# Side-chain replacements in a minibinder against a gamma-butyrobetaine hydroxylase-like domain

The target is a bacterial protein containing a gamma-butyrobetaine hydroxylase-like N-terminal domain.

Target sequence: MAPDPRVYPSDIGPSEDERNLRVVWGDGVVSEYDPRSLRILCPCAGCVDEMTGERTLKAETVERGVYPTAIHYVGQYALQFVWSDGHSTGLYTFEYLREIWDRSVHEA

Starting binder, 65 residues: GEHTYRANGSTLRFRADGNTLTLLEAPKTKADARILIAMMRRDLSDASVRIMRFMAALTIAARQD

In silico complex, binder last:
Amino acid sequence: MAPDPRVYPSDIGPSEDERNLRVVWGDGVVSEYDPRSLRILCPCAGCVDEMTGERTLKAETVERGVYPTAIHYVGQYALQFVWSDGHSTGLYTFEYLREIWDRSVHEA
Amino acid sequence: GEHTYRANGSTLRFRADGNTLTLLEAPKTKADARILIAMMRRDLSDASVRIMRFMAALTIAARQD
């Protein structure tokens, strides 16, 4: 089956003010992600309890100025960030990135 | 491999290995970053340039508080 355009990024880069990650999706939606919010939403087993799905990472422990020092494209389906606090274990699938955005729009 | 660009006493140094882009040394200011990133366009794709802009801008902002 053809890739779902809703979770297929056509562009990944900085927002206009260069403070957020900006993704343009195949369906034309544009999403933006604050770096600290992405770090707080890290999906790895150290940040989310795999049994309950509840986030175990406390947001207040994440520095306001956290930023990525490296970015790795994984298999054309995900990004992996190395964060300035040394954390690097989260795999942010494009599906997850889109879910974050869709959830924020729905809940607003 | 590693790449280094210098202008006006400021440096952009990074490693590009396959699918990974690592910022090793950010320029001192966003203005310097724009100059140095423009120099790197001859060697990297537009996608890589945009990712580097993102990382450099955040690194510079974090250092300036």

The site includes a target strand running from T69 to Y73, the preceding loop residues Y67 and P68, and a neighbouring surface formed by D11 to P14, E18 to R22, and P35. The binder pairs its third strand with that target strand and lays its second helix across the surface.

All structures and outcomes here come from comparing computed models, not from measurement. Each candidate is made from, and judged against, the baseline, meaning the best design so far.

## T59→F

Problem: Explain briefly how T59→F, in the binder's second helix, changes predicted binding.

Solution: It leaves predicted binding about as it is. Threonine and phenylalanine both rest against target Y67, and the larger ring finds no additional partner. The baseline keeps T59.

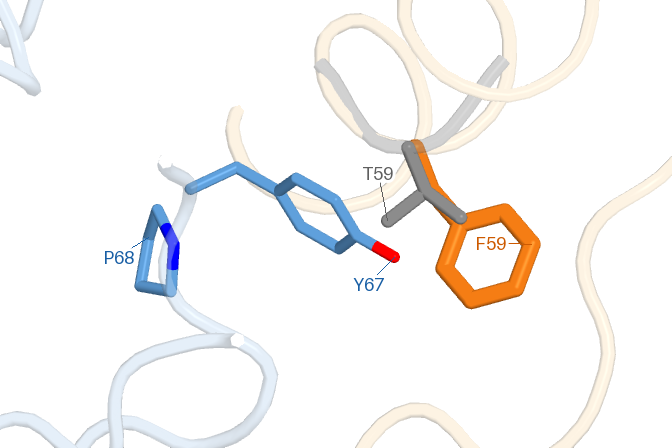
T59→F is shown near target Y67 and P68, with the old side chain gray, the new one orange and target residues blue. Throughout, dashed lines are the polar contacts of just the one model drawn; the discussion ignores those that don't recur across predictions.

## L58→D

Problem: Can you tell whether L58→D, in the second helix, loses or gains predicted affinity?

Solution: It loses predicted affinity. Leucine touches target R19, P35, Y67 and P68, whereas aspartate reaches only P35 and Y67. Binder M55 also loses target P68. A short, negative side chain probably covers this patch poorly, and L58 stays.

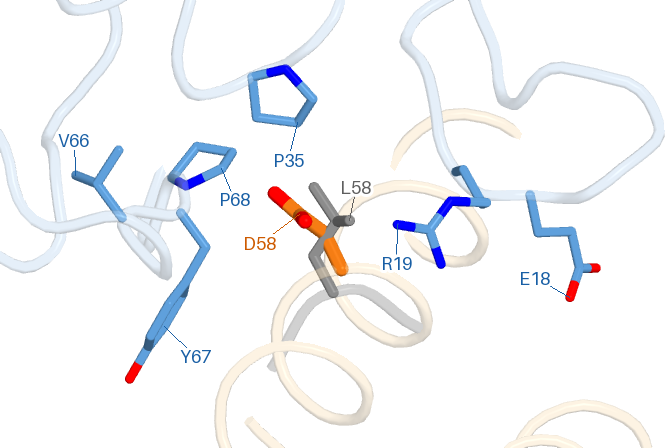
L58→D is shown among target E18, R19, P35, Y67 and P68.

## A57→L

Problem: Is the A57→L candidate expected to bind the target worse?

Solution: Yes, it is predicted to bind worse. This second-helix position lies against target E18 before and after, so the contacts do not explain the loss. Hydrophobic bulk may be unwelcome beside a carboxylate. The baseline keeps A57.

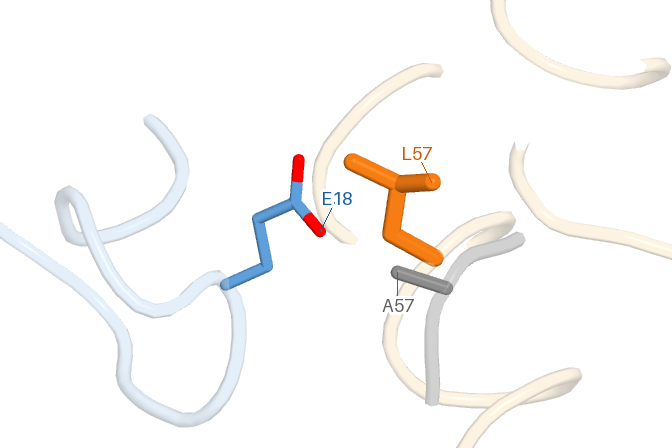
A57→L is shown beside target E18.

## F54→V

Problem: Relative to the baseline, is F54→V modelled as a tighter or a looser binder?

Solution: Neither, as predicted affinity roughly matches. From the second helix, phenylalanine touches target P14, N20, L21, P35, P68 and I71, while valine meets target I12, G13, P14 and L21. Binder K30 gains contacts with target D17 and E18, and binder A57 with target P14, but binder N19 leaves target Y73. These shifts may offset one another. F54 stays.

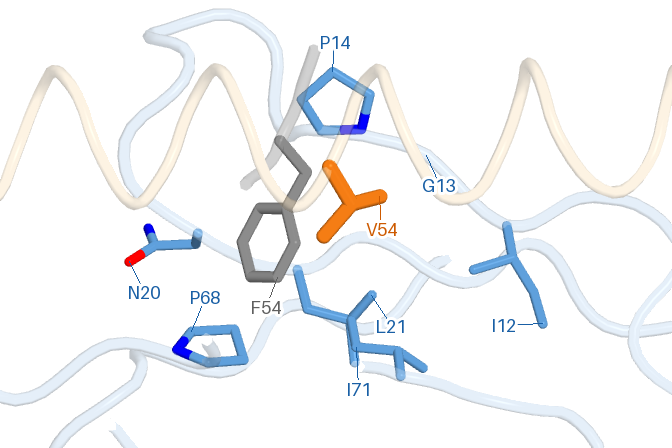
F54→V is shown with target I12, G13, P14, N20, L21, P68 and I71.

## I51→D

Problem: What is the verdict on I51→D, in the second helix?

Solution: It is predicted to be severely detrimental. Isoleucine nestles against target I12 and I71, and with aspartate the binder cannot be placed reliably on the target. The likely cause is the cost of burying a charge between hydrophobic side chains. I51 stays.

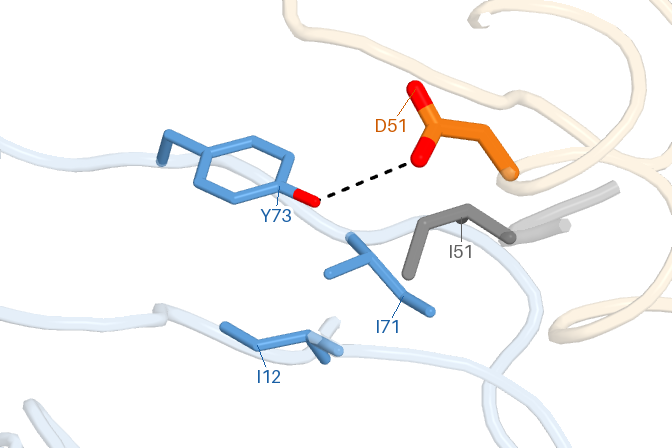
I51→D is shown near target I12, I71 and Y73.

## T20→K

Problem: What does T20→K, in the third strand, do to modelled binding?

Solution: It boosts modelled binding. Threonine touches target H72 and hydrogen-bonds to it, while lysine keeps the contact without the bond. Its long aliphatic stem may lie more comfortably along the ring, though the contacts alone do not explain the gain. K20 enters the baseline.

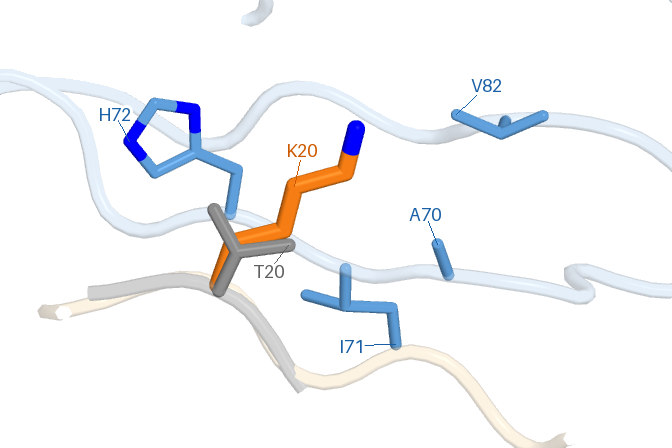
T20→K is shown with target A70, I71, H72 and V82.

## K20→V, L23→R and R53→K

Problem: Does a candidate combining K20→V, L23→R and R53→K lose or gain predicted affinity?

Solution: It loses a great deal of predicted affinity, and no dependable complex emerges. In the baseline's third strand, K20 touches target H72 and L23 makes a backbone hydrogen bond with target T69. Binder R53, in the second helix, touches target P14 and forms a salt bridge with target E18. No single replacement can be blamed, and none is kept.

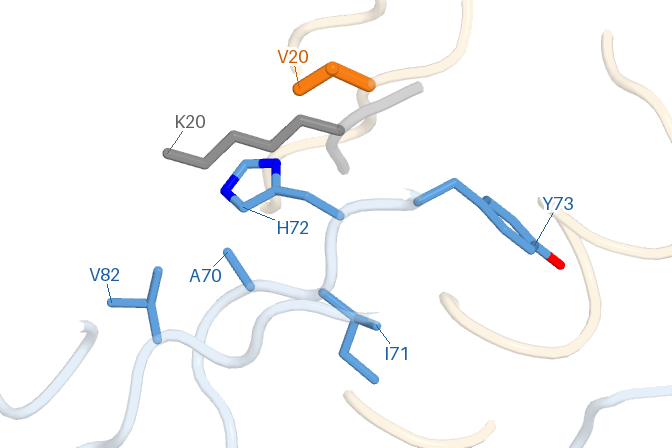
K20→V is shown near target A70, I71, H72, Y73 and V82.

## L21→W

Problem: Will L21→W, in the binder's third strand, make predicted binding worse?

Solution: Yes, predicted binding weakens. Tryptophan preserves the backbone hydrogen bond with target I71 and adds contact with target Y73. However, binder R50 no longer lies against target D11, nor binder F54 against target P68. The bulky ring may nudge the helix out of position. The binder keeps L21.

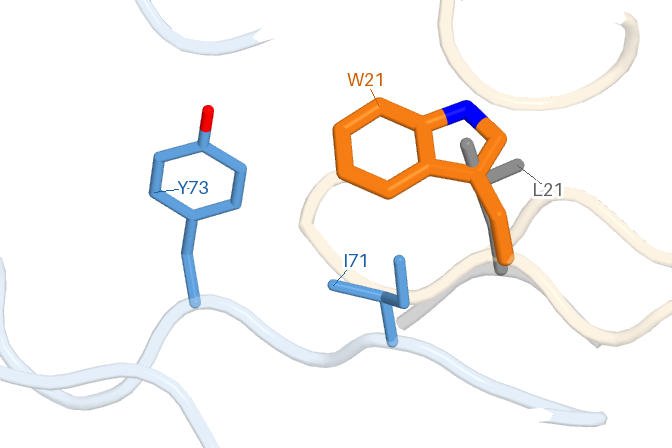
Binder L21→W is shown beside target I71 and Y73.

## L58→R

Problem: Is the candidate with L58→R, in the second helix, expected to bind more tightly or more loosely than the baseline?

Solution: It is expected to bind more tightly. Arginine gives up leucine's contacts with target Y67 and P68 but keeps target P35 and R19, despite the latter's like charge. Its long stem may preserve packing that aspartate cannot, and its charge may suit nearby target E18. R58 joins K20 in the baseline.

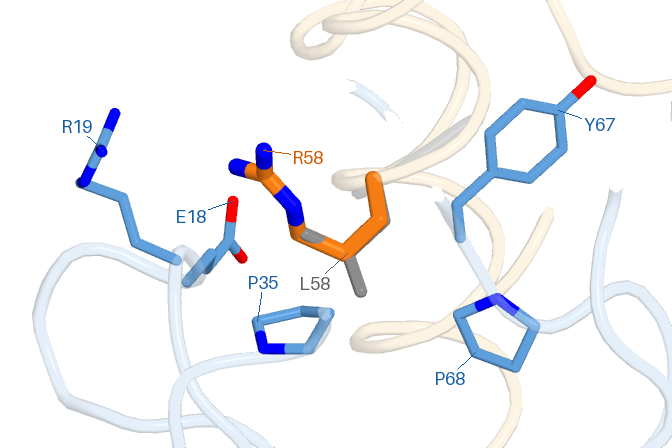
L58→R is shown among target E18, R19, P35, Y67 and P68.

## N19→D

Problem: What is the verdict on N19→D, in the binder loop before the third strand?

Solution: It is predicted to be detrimental. Both residues touch target Y73 and share a backbone hydrogen bond with it. Binder M55 regains target T69, while binder R50 stops resting on target D11. These changes offer no clear explanation, although a charge against the aromatic ring may be costly. Binder N19 stays.

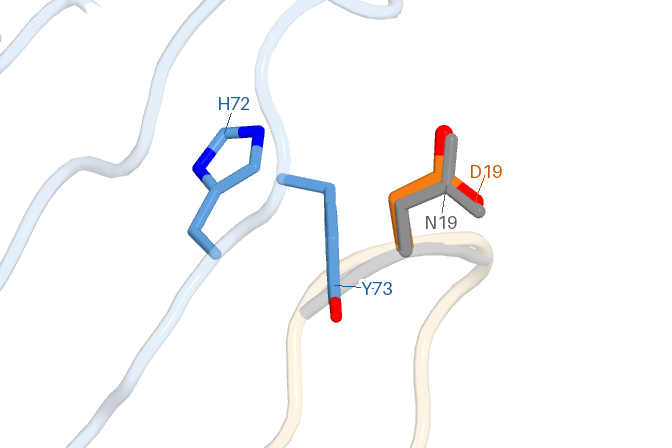
Binder N19→D is shown beside target H72 and Y73.

## N19→W, K20→Y and R58→N

Problem: Explain briefly how N19→W, K20→Y and R58→N together change predicted binding.

Solution: They erode predicted binding. Binder W19 retains the contacts with target Y73, and binder Y20 touches target A70 as well as H72. Binder N58 hydrogen-bonds to target R19 but lacks arginine's contact with target P35, and binder I51 loses target I12. Lost helix packing may outweigh the additions, but the individual effects cannot be separated. The baseline is unchanged.

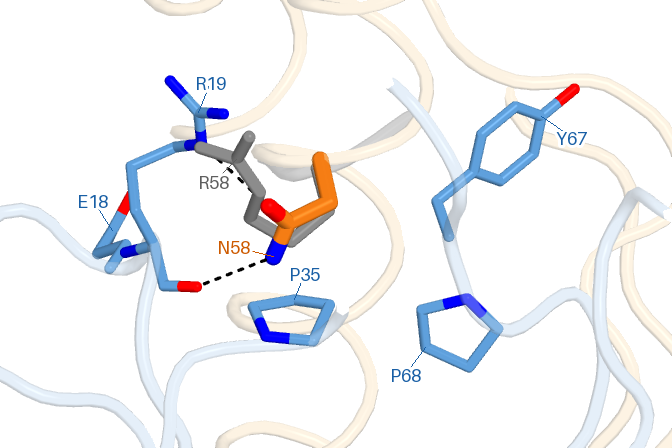
R58→N is shown with target E18, R19, P35, Y67 and P68.

## N19→G, D46→E and R53→E

Problem: Can you say whether N19→G, D46→E and R53→E together lose or gain predicted affinity?

Solution: They gain predicted affinity. Binder G19 keeps the backbone hydrogen bond with target Y73 without asparagine's packing. In the second helix, position 46 has no lasting target contact either way, while E53 still touches target P14 but loses the salt bridge to target E18.

Binder K30, in the first helix, now pairs with target E18, binder R58 hydrogen-bonds to that residue's backbone, and binder I51 reaches target Y73. Binder R58 also escapes close repulsion from target R19. This rearrangement may explain the gain, though no replacement earns the credit alone. All three enter the baseline.

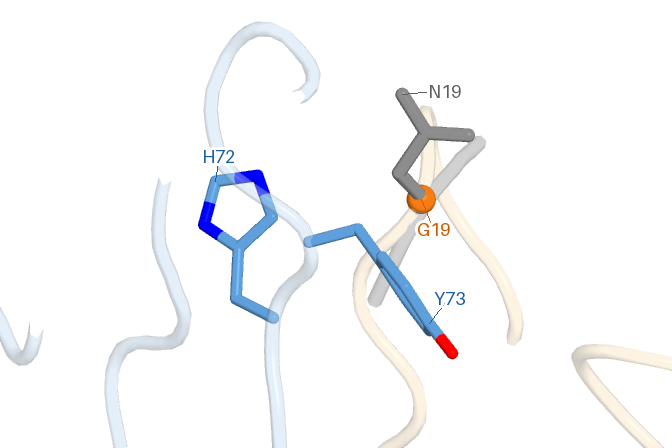
Binder N19→G is shown near target H72 and Y73.

## L21→Y

Problem: Is the binder with L21→Y, in its third strand, predicted to bind worse?

Solution: Yes, the prediction is worse. Tyrosine keeps the backbone hydrogen bond with target I71 and adds contact with target Y73, while binder R50 gains target P14. Added contacts do not explain a loss, but the similar result with tryptophan suggests that large rings fit poorly here. Binder L21 stays.

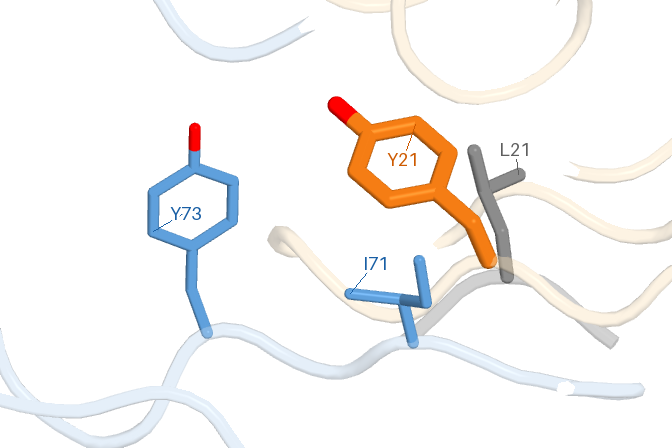
Binder L21→Y is shown with target I71 and Y73.

## L44→F

Problem: Relative to the baseline, does L44→F give tighter or looser computed binding?

Solution: Neither, as computed affinity is about equal. This binder loop position makes no persistent target contact with either side chain, which probably explains its tolerance. Binder A47 gains contact with target Y73 to no evident benefit. L44 stays.

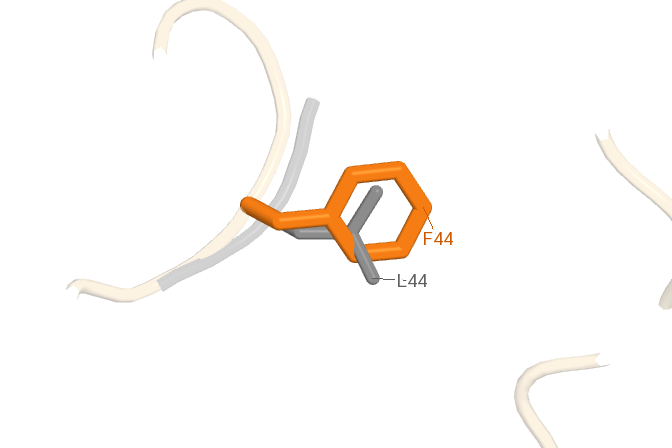
L44→F is shown with no target residue close enough to be drawn.

## A47→F, T59→S and A62→F

Problem: What is the verdict on combining A47→F, T59→S and A62→F in the second helix?

Solution: The combination is predicted to be detrimental. Binder A47 only grazes target Y73, whereas F47 lies against target I12 and Y73. Binder S59 and F62 keep target Y67, and F62 adds target G65. Meanwhile binder I51 loses target I12 and Y73, and binder R58 loses its hydrogen bond to target E18. The ring at 47 may displace binder I51, but this candidate does not isolate that effect. None is kept.

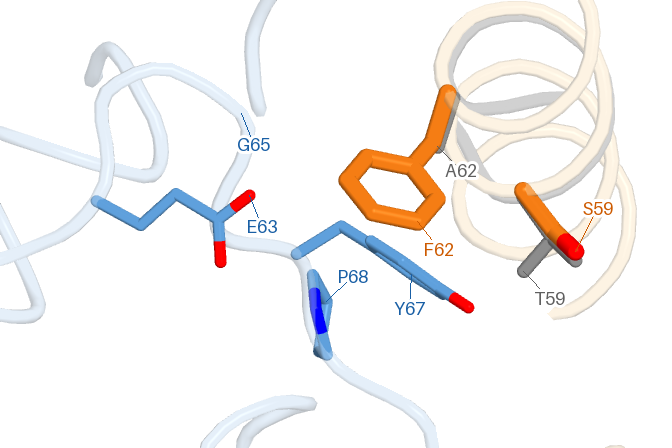
A62→F and T59→S are shown near target E63, G65, Y67 and P68.

## L21→P

Problem: How does L21→P, in the binder's third strand, change modelled binding?

Solution: It erodes modelled binding sharply. Leucine's backbone hydrogen bond with target I71 disappears, and proline only brushes target I71 and H72. The flanking bonds from binder G19 and L23 to target Y73 and T69 vanish too, although binder T22 gains one to target H72. Proline lacks an amide hydrogen and constrains the backbone, which probably breaks the strand pairing. Binder L21 stays.

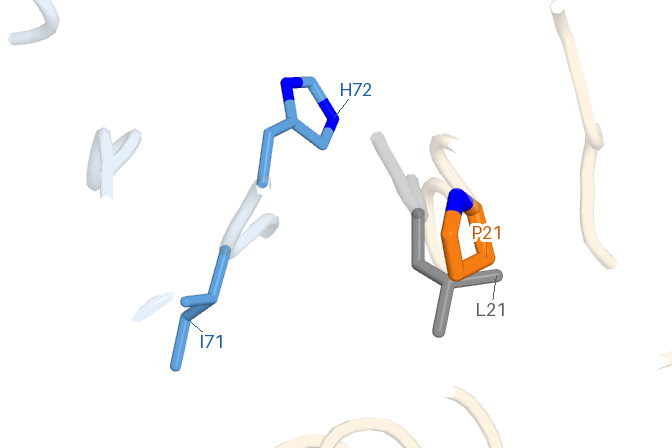
Binder L21→P is shown beside target I71 and H72.

## The resulting design

The best design carries N19→G, T20→K, D46→E, R53→E and L58→R. It is predicted to bind far better than the start, and its interface is modelled with confidence.

Final sequence: GEHTYRANGSTLRFRADGGKLTLLEAPKTKADARILIAMMRRDLSEASVRIMEFMAARTIAARQD

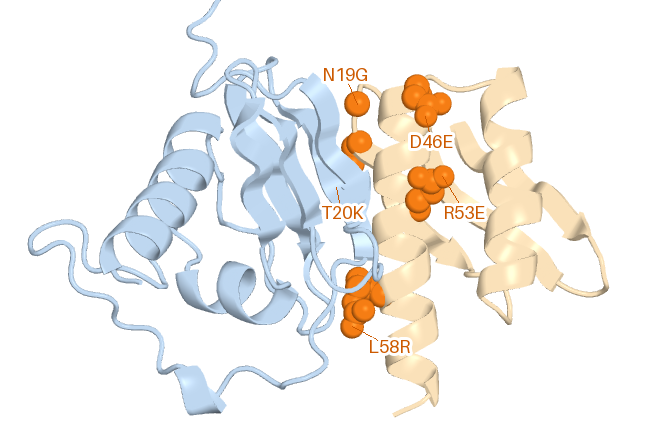
The whole final complex is shown with the target pale blue, the binder pale orange and side chains that differ from the start as orange spheres.

## What this target wants from a binder

The predictions favor an intact strand pairing, with binder positions 19, 21 and 23 bonded through the backbone to target Y73, I71 and T69. Along that binder strand, lysine is preferred to threonine at 20, and leucine to tryptophan or tyrosine at 21.

On the second helix, they favor hydrophobic I51 against target I12 and I71, a small residue at 57, and arginine at 58 beside target E18, R19 and P35. Binder F54 covers a broad patch, although valine does about as well, and phenylalanine at 44 or 59 brings no advantage. Binder G19, E46 and E53 are supported only as a set.

The predictions most strongly disfavor aspartate at binder position 51 and proline at 21, along with the combination of V20, R23 and K53. Aspartate at 19 or 58 also fares poorly, and extra contacts from bulky rings are no assurance of better predicted binding.